The starting design was a 63-residue minibinder with two helices joined by a loop, modelled against a winged helix-turn-helix domain-containing protein from an unclassified Halobaculum. All structures and outcomes described here came from computation, and none from experiment.

Target sequence: MPETTQNRWEEEDMKRQRLSEPSGWLHLTSNDHAQLLVDALIDGYPDSFNKTELADFAGVSRDTVYDHIELLEELDVAEDVNRGKQTRYRFDPDSDVSDAILAVDAAVQSAQEMDENC

Starting design: SKEEKARALEASIRRYRRAIARHERNIASGKYSERDKDTMRFLKEYAQSNLEIAIRRLARVRQ

The end of the binder's first helix, its loop and the start of its second helix gathered around the target loop carrying Y45, P46 and D47. The rest of the second helix ran along the target's helical stretch from L102 to N117, ending near the acidic E113 and E116. Each variant carried mutations in the binder and was compared with the best design so far.

## Variant 1: N26Y and R56K

In the binder's first helix, N26 packed against target P46, and in the second, R56 formed a salt bridge with target E113. Replacing them with tyrosine and lysine lowered predicted affinity. The model found no reliable pose, so the added bulk at 26 and the shorter cation at 56 could not be judged separately.

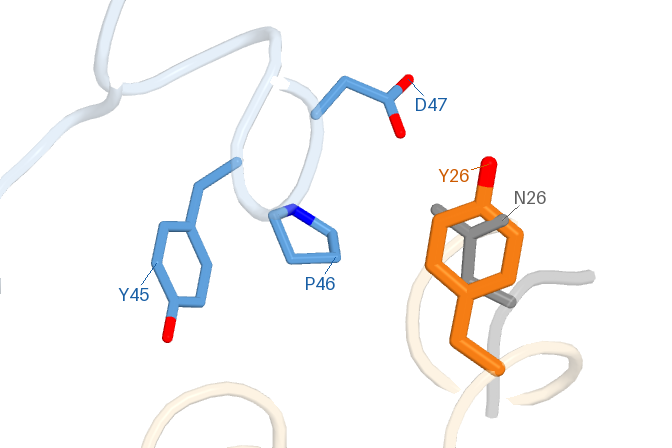
N26Y beside target Y45, P46 and D47, with the old side chain in gray, the new one in orange and target residues in blue. Here and below, any dashes link polar atoms that lie close in one sampled model; the text goes by what most predictions agree on, which may be fewer bonds.

## Variant 2: H23Y and Y46R

Binder H23, in the first helix, hydrogen-bonded to the backbone of target Y45. Binder Y46, in the second, lay against target L102 and D105 and hydrogen-bonded to the latter. The double mutant was more likely to bind, by the model, and became the best design so far.

Y23 reached the backbone of target I42 instead, while R46 kept the L102 contact and formed a salt bridge with D105. Binder L43 also gained contact with L102. Pairing a cation with the aspartate plausibly helped, although either mutation could have supplied the gain.

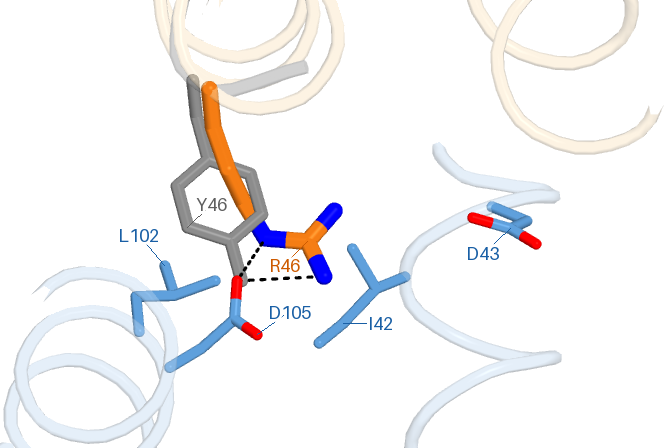
Y46R with target I42, D43, L102 and D105.

## Variant 3: R15H and R56L

Binder R15, in the first helix, had no lasting target contact, whereas R56 paired with target E113. Together, the mutations were predicted to be harmful. H15 hydrogen-bonded to target D43, but L56 only grazed target E116 and N117. Binder R22 gained backbone hydrogen bonds, while Y16, Y23 and N26 lost contacts. Either the missing salt bridge or this rearrangement along the first helix may have been responsible.

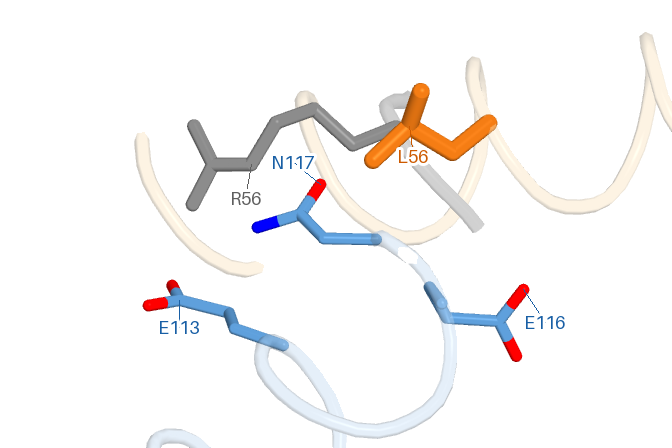
R56L with target E113, E116 and N117.

## Variant 4: T39I

Binder T39, early in the second helix, rested on target Y45 and P93. With isoleucine there, predicted affinity was lower and no dependable pose emerged. The mutation exchanged a hydroxyl for a larger nonpolar group, but the contacts did not explain the loss.

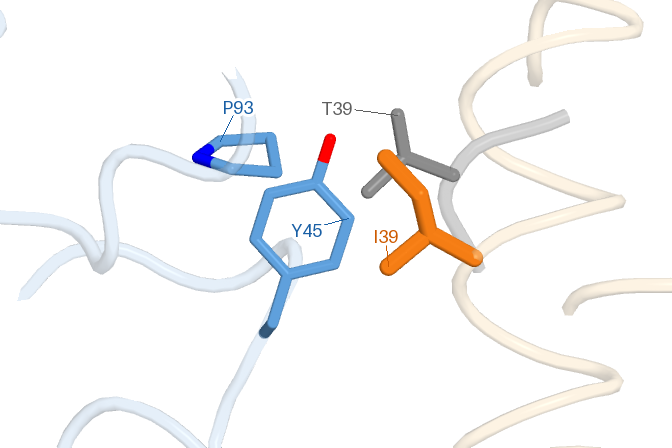
T39I beside target Y45 and P93.

## Variant 5: R46N

Binder R46 packed on target L102 and formed a salt bridge with D105. The asparagine variant was less likely to bind, by the model, and could not be placed with confidence. A short, neutral side chain probably could neither cover the leucine nor pair as well with the aspartate.

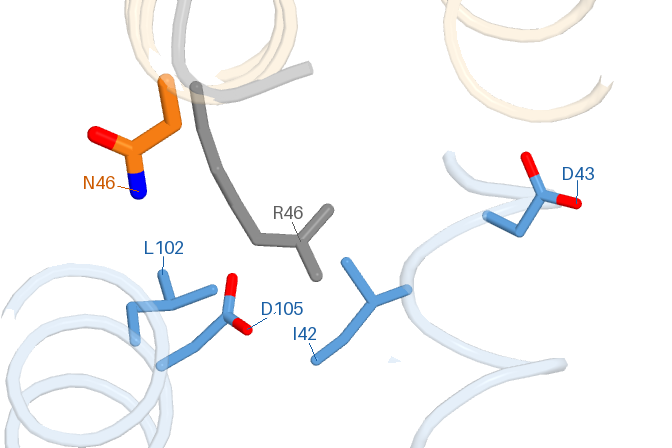
R46N with target I42, D43, L102 and D105.

## Variant 6: L43D

Binder L43, in the second helix, sat against a hydrophobic patch formed by target Y45, F91 and L102. Aspartate was predicted to be very harmful and left the pose uncertain. Burying a carboxylate among these side chains would likely cost its hydration with little in return.

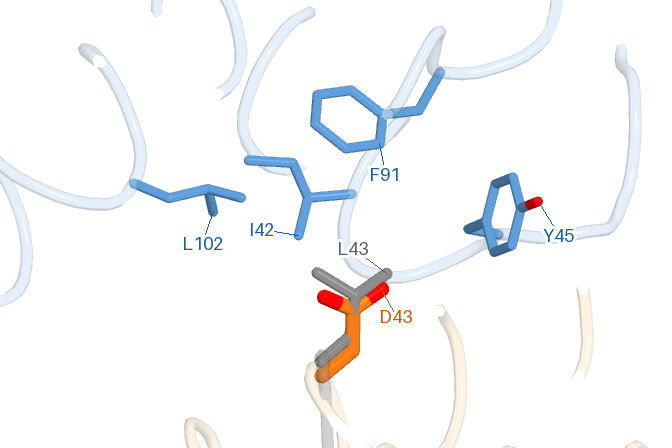
L43D laid onto the earlier design's pose, with target I42, Y45, F91 and L102.

## Variant 7: L43W

The same leucine, in contact with target Y45, F91 and L102, was changed to tryptophan. Predicted affinity was much lower, and no convincing complex formed in the model. Hydrophobicity alone therefore seemed insufficient: the patch probably had room for leucine but not for a rigid double ring.

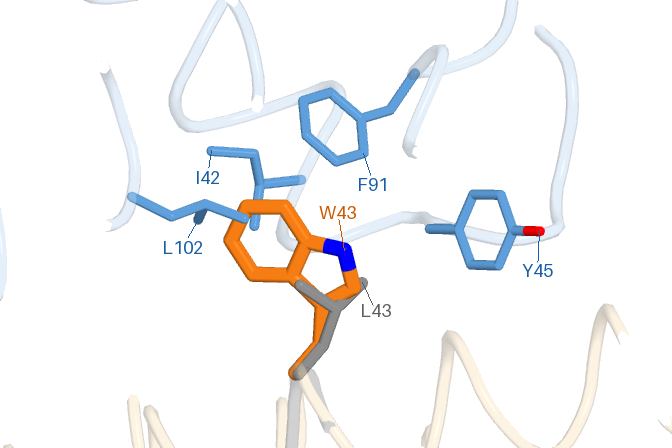
L43W laid onto the earlier design's pose, with target I42, Y45, F91 and L102.

## Variant 8: R57M and R60A

Near the end of the binder's second helix, R57 packed on target E116 and formed a salt bridge with it, and R60 hydrogen-bonded to target N117. Substituting methionine and alanine made binding less likely, by the model. No pose was well defined. Removing two cations beside an acidic surface was a plausible cause, though their shares were unknown.

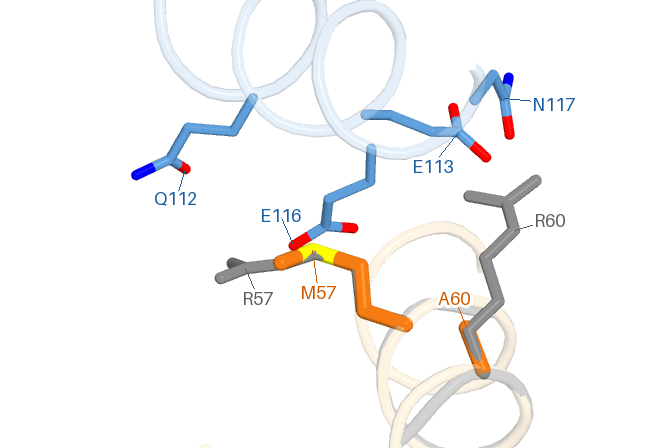
R57M and R60A laid onto the earlier design's pose, with target Q112, E113, E116 and N117.

## Variant 9: D36P and R57M

Binder D36, near the start of the second helix, hydrogen-bonded to target Y45 and formed a salt bridge with R90, while binder R57 paired with target E116. The combination sharply lowered predicted affinity and gave no trustworthy pose. It removed charged groups from both ends of the helix, and proline may also have distorted the backbone.

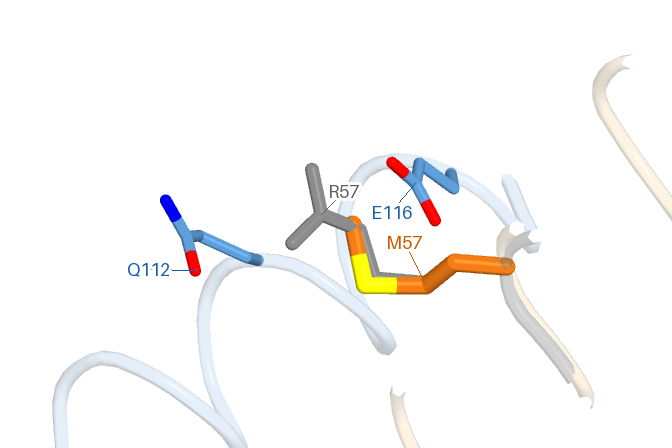
R57M laid onto the earlier design's pose, with target Q112 and E116.

## Variant 10: R57G

Here binder R57, the partner of target E116, was mutated alone. Glycine made the design far less likely to bind, by the model, which could not settle on a pose. The loss of both charge and packing probably contributed, as may glycine's tendency to loosen helices.

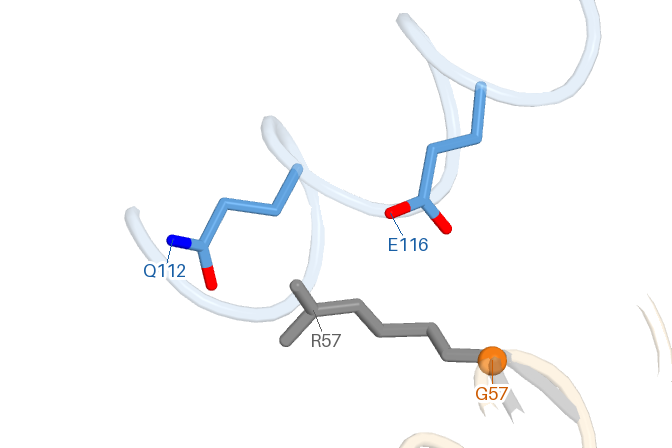
R57G laid onto the earlier design's pose, with target Q112 and E116.

## Variant 11: D36L

Leucine replaced binder D36, which had made polar contacts with target Y45 and R90. This was predicted to be strongly harmful, and the binder's placement became unclear. Leucine can neither accept a hydrogen bond from tyrosine nor offset arginine's charge, suggesting that the site needed a polar partner.

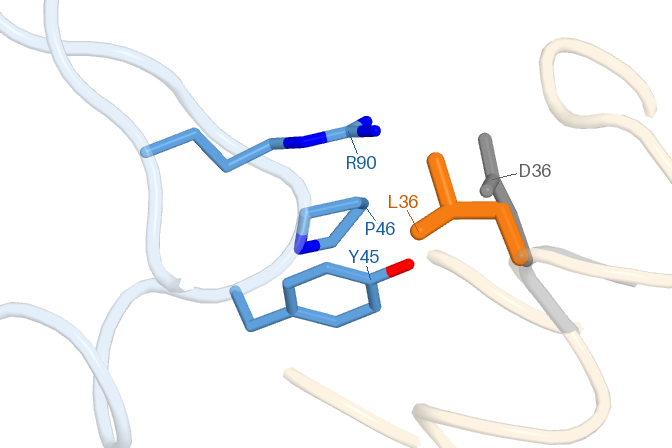
D36L laid onto the earlier design's pose, with target Y45, P46 and R90.

## Variant 12: Y32I

Y32, in the binder's loop, packed against target P46. With isoleucine, predicted affinity fell steeply and no reliable pose was found. Aromatic faces pack well on proline rings, an arrangement that a shorter, branched side chain probably could not reproduce.

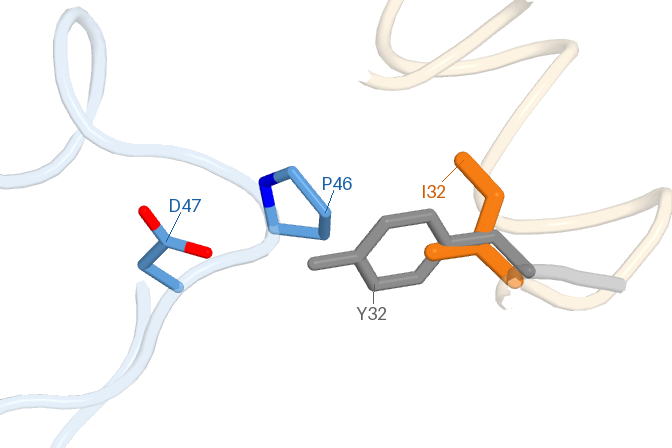
Y32I laid onto the earlier design's pose, with target P46 and D47.

## Variant 13: I53L

Binder I53, in the second helix, lay against target Q109 and E113. Leucine raised predicted affinity, and the mutation was carried forward.

L53 packed on target Q112, E113 and E116. Binder R46 gained a salt bridge with target D39, and binder R60 a hydrogen bond to the backbone of E116. Some contacts disappeared, including binder Y16 with Q109, binder D36 with R90 and binder R46 with L102. Leucine branches farther from the backbone and favors helices more than isoleucine does, which may have seated it better on the nonpolar stems of the target's side chains.

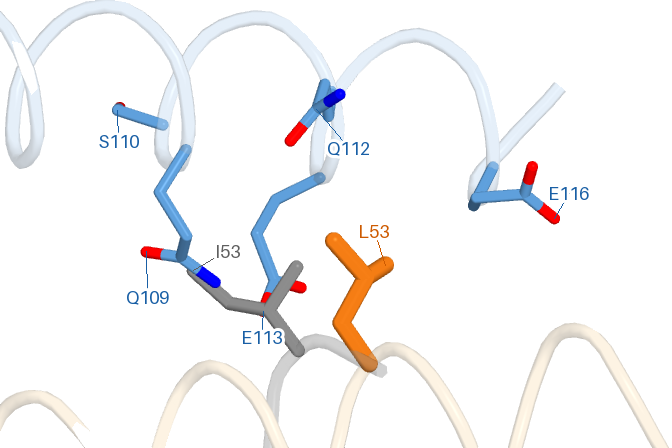
I53L with target Q109, S110, Q112, E113 and E116.

## Variant 14: Y23W

Binder Y23 hydrogen-bonded to the backbone of target I42 and packed on target D43. Tryptophan was predicted to be harmful. It kept the D43 contact but bonded to the backbone of target Y45 instead. Binder R22 gained a backbone hydrogen bond, whereas binder N26 left target P46 and binder R46 lost its D39 salt bridge and its packing on D105. The larger ring may have nudged its neighbors out of position.

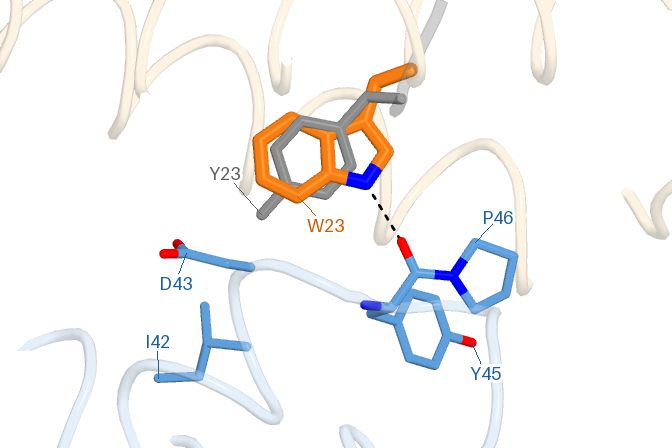
Y23W with target I42, D43, Y45 and P46.

## Variant 15: Y23W and L53R

The same mutation of binder Y23, beside target I42 and D43, was combined with arginine in place of L53, which packed on target Q112, E113 and E116. By the model, this pair was less likely to bind. R53 lay against Q109 and Q112 and formed a salt bridge with E116, but the contact losses seen with W23 alone recurred. The new charge pair did not rescue the design, and its own effect remained unclear.

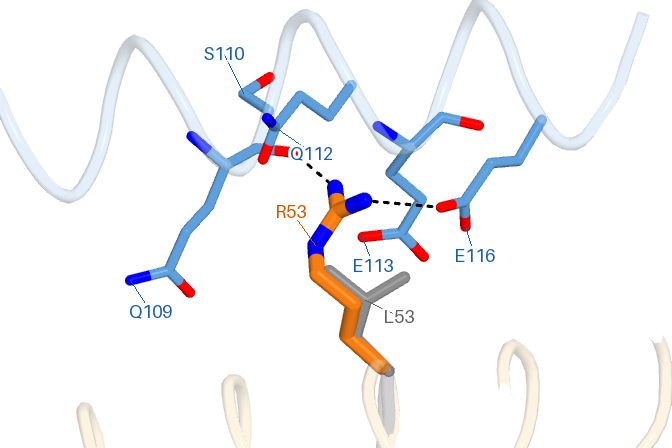
L53R with target Q109, S110, Q112, E113 and E116.

## Variant 16: M40A

Binder M40, in the second helix, packed on target Y45 and P46. Shortening it to alanine gave much higher predicted affinity, making this the best design so far.

A40 hardly reached either residue. However, binder Y32 gained a hydrogen bond to target D47, binder D36 recovered its salt bridge with R90, and binder R46 returned to L102. Contacts of binder R22 with target G44, F42 with target L102 and R46 with target D39 were lost. Methionine may have crowded the target loop, so that removing it let the surrounding residues settle into place.

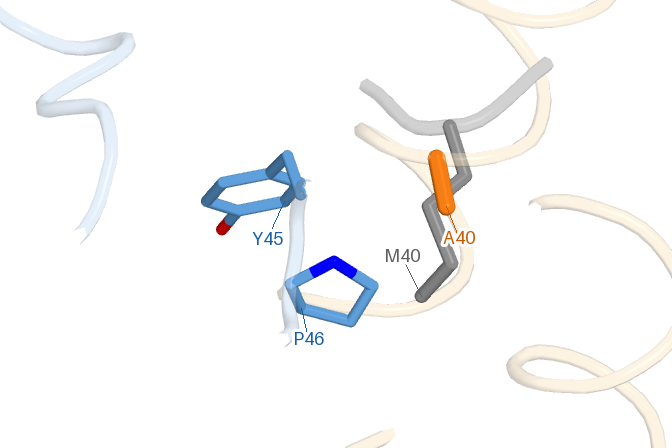
M40A beside target Y45 and P46.

## Variant 17: T39I

Binder T39, still resting on target Y45 and P93, was again changed to isoleucine, now with A40 and L53 present. Predicted affinity was essentially unchanged, and the mutation was not kept. I39 preserved both contacts and binder L43 gained one with target I42, while binder N50, L53 and R57 each lost one. The contrast with variant 4 suggested that tolerance depended on context, perhaps on the room freed at position 40.

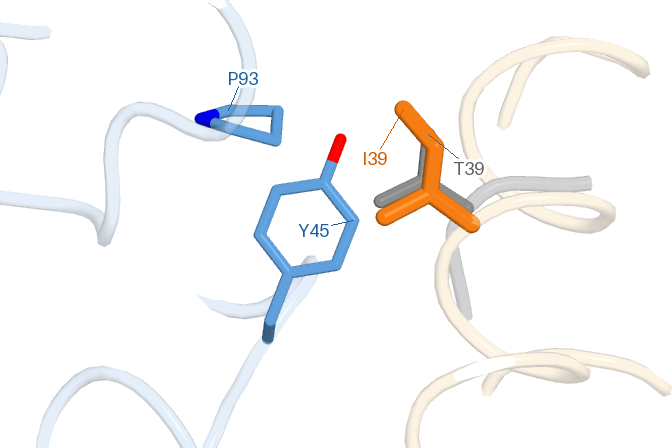
T39I with target Y45 and P93.

## Variant 18: D36L

Leucine was also retested at binder D36, which engaged target Y45 and R90 in the updated design. Binding became far less likely, by the model, and no clear pose remained. The need for a polar group here apparently persisted across both backgrounds.

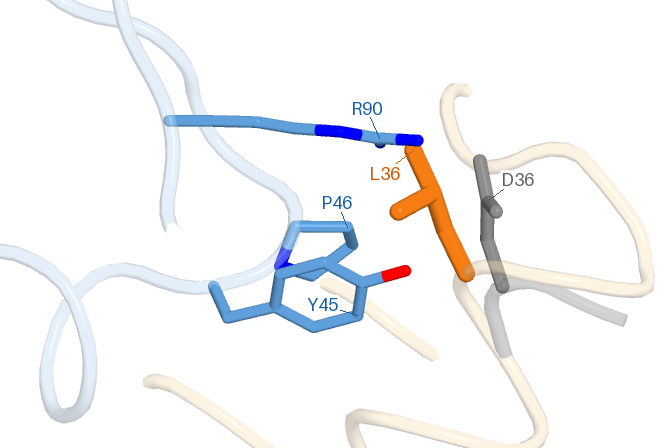
D36L placed on the earlier design's pose, with target Y45, P46 and R90.

## The final design and what the predictions favored

The best design overall was variant 16, carrying H23Y, M40A, Y46R and I53L. Its interface was modelled with confidence, and its predicted affinity was much higher than that of the starting design.

Final design: SKEEKARALEASIRRYRRAIARYERNIASGKYSERDKDTARFLKERAQSNLELAIRRLARVRQ

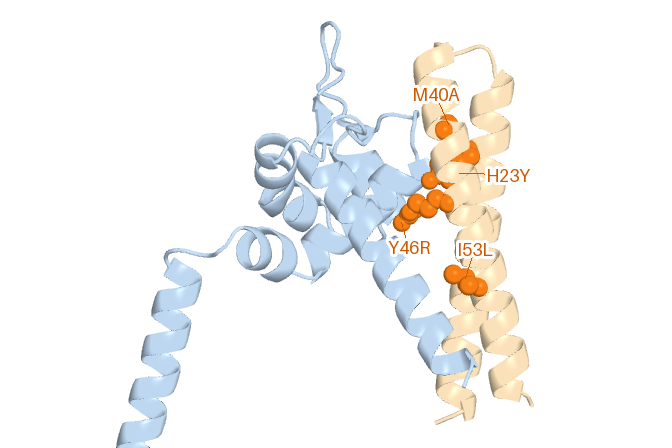
The final complex, with the target in pale blue, the binder in pale orange and side chains that differ from the start as orange spheres.

Around the target's Y45 to D47 loop, the predictions favored an aromatic ring at binder position 32 against P46, aspartate at 36 facing Y45 and R90, and a small residue at 40. Tyrosine was preferred to tryptophan at 23, and isoleucine offered no advantage over threonine at 39. The hydrophobic patch around target Y45 and L102 called for leucine at binder position 43.

Along the target's acidic helical stretch, the predictions favored arginine at binder position 46 for D105, leucine at 53 and arginine at 57 for E116. Keeping binder R56 and R60 also appeared prudent, although each was changed only alongside another mutation. The changes to avoid, by the model, were a charge or a bulky ring at 43, a nonpolar residue at 36, loss of the ring at 32, a return to methionine at 40, and short, neutral side chains at 46 or 57.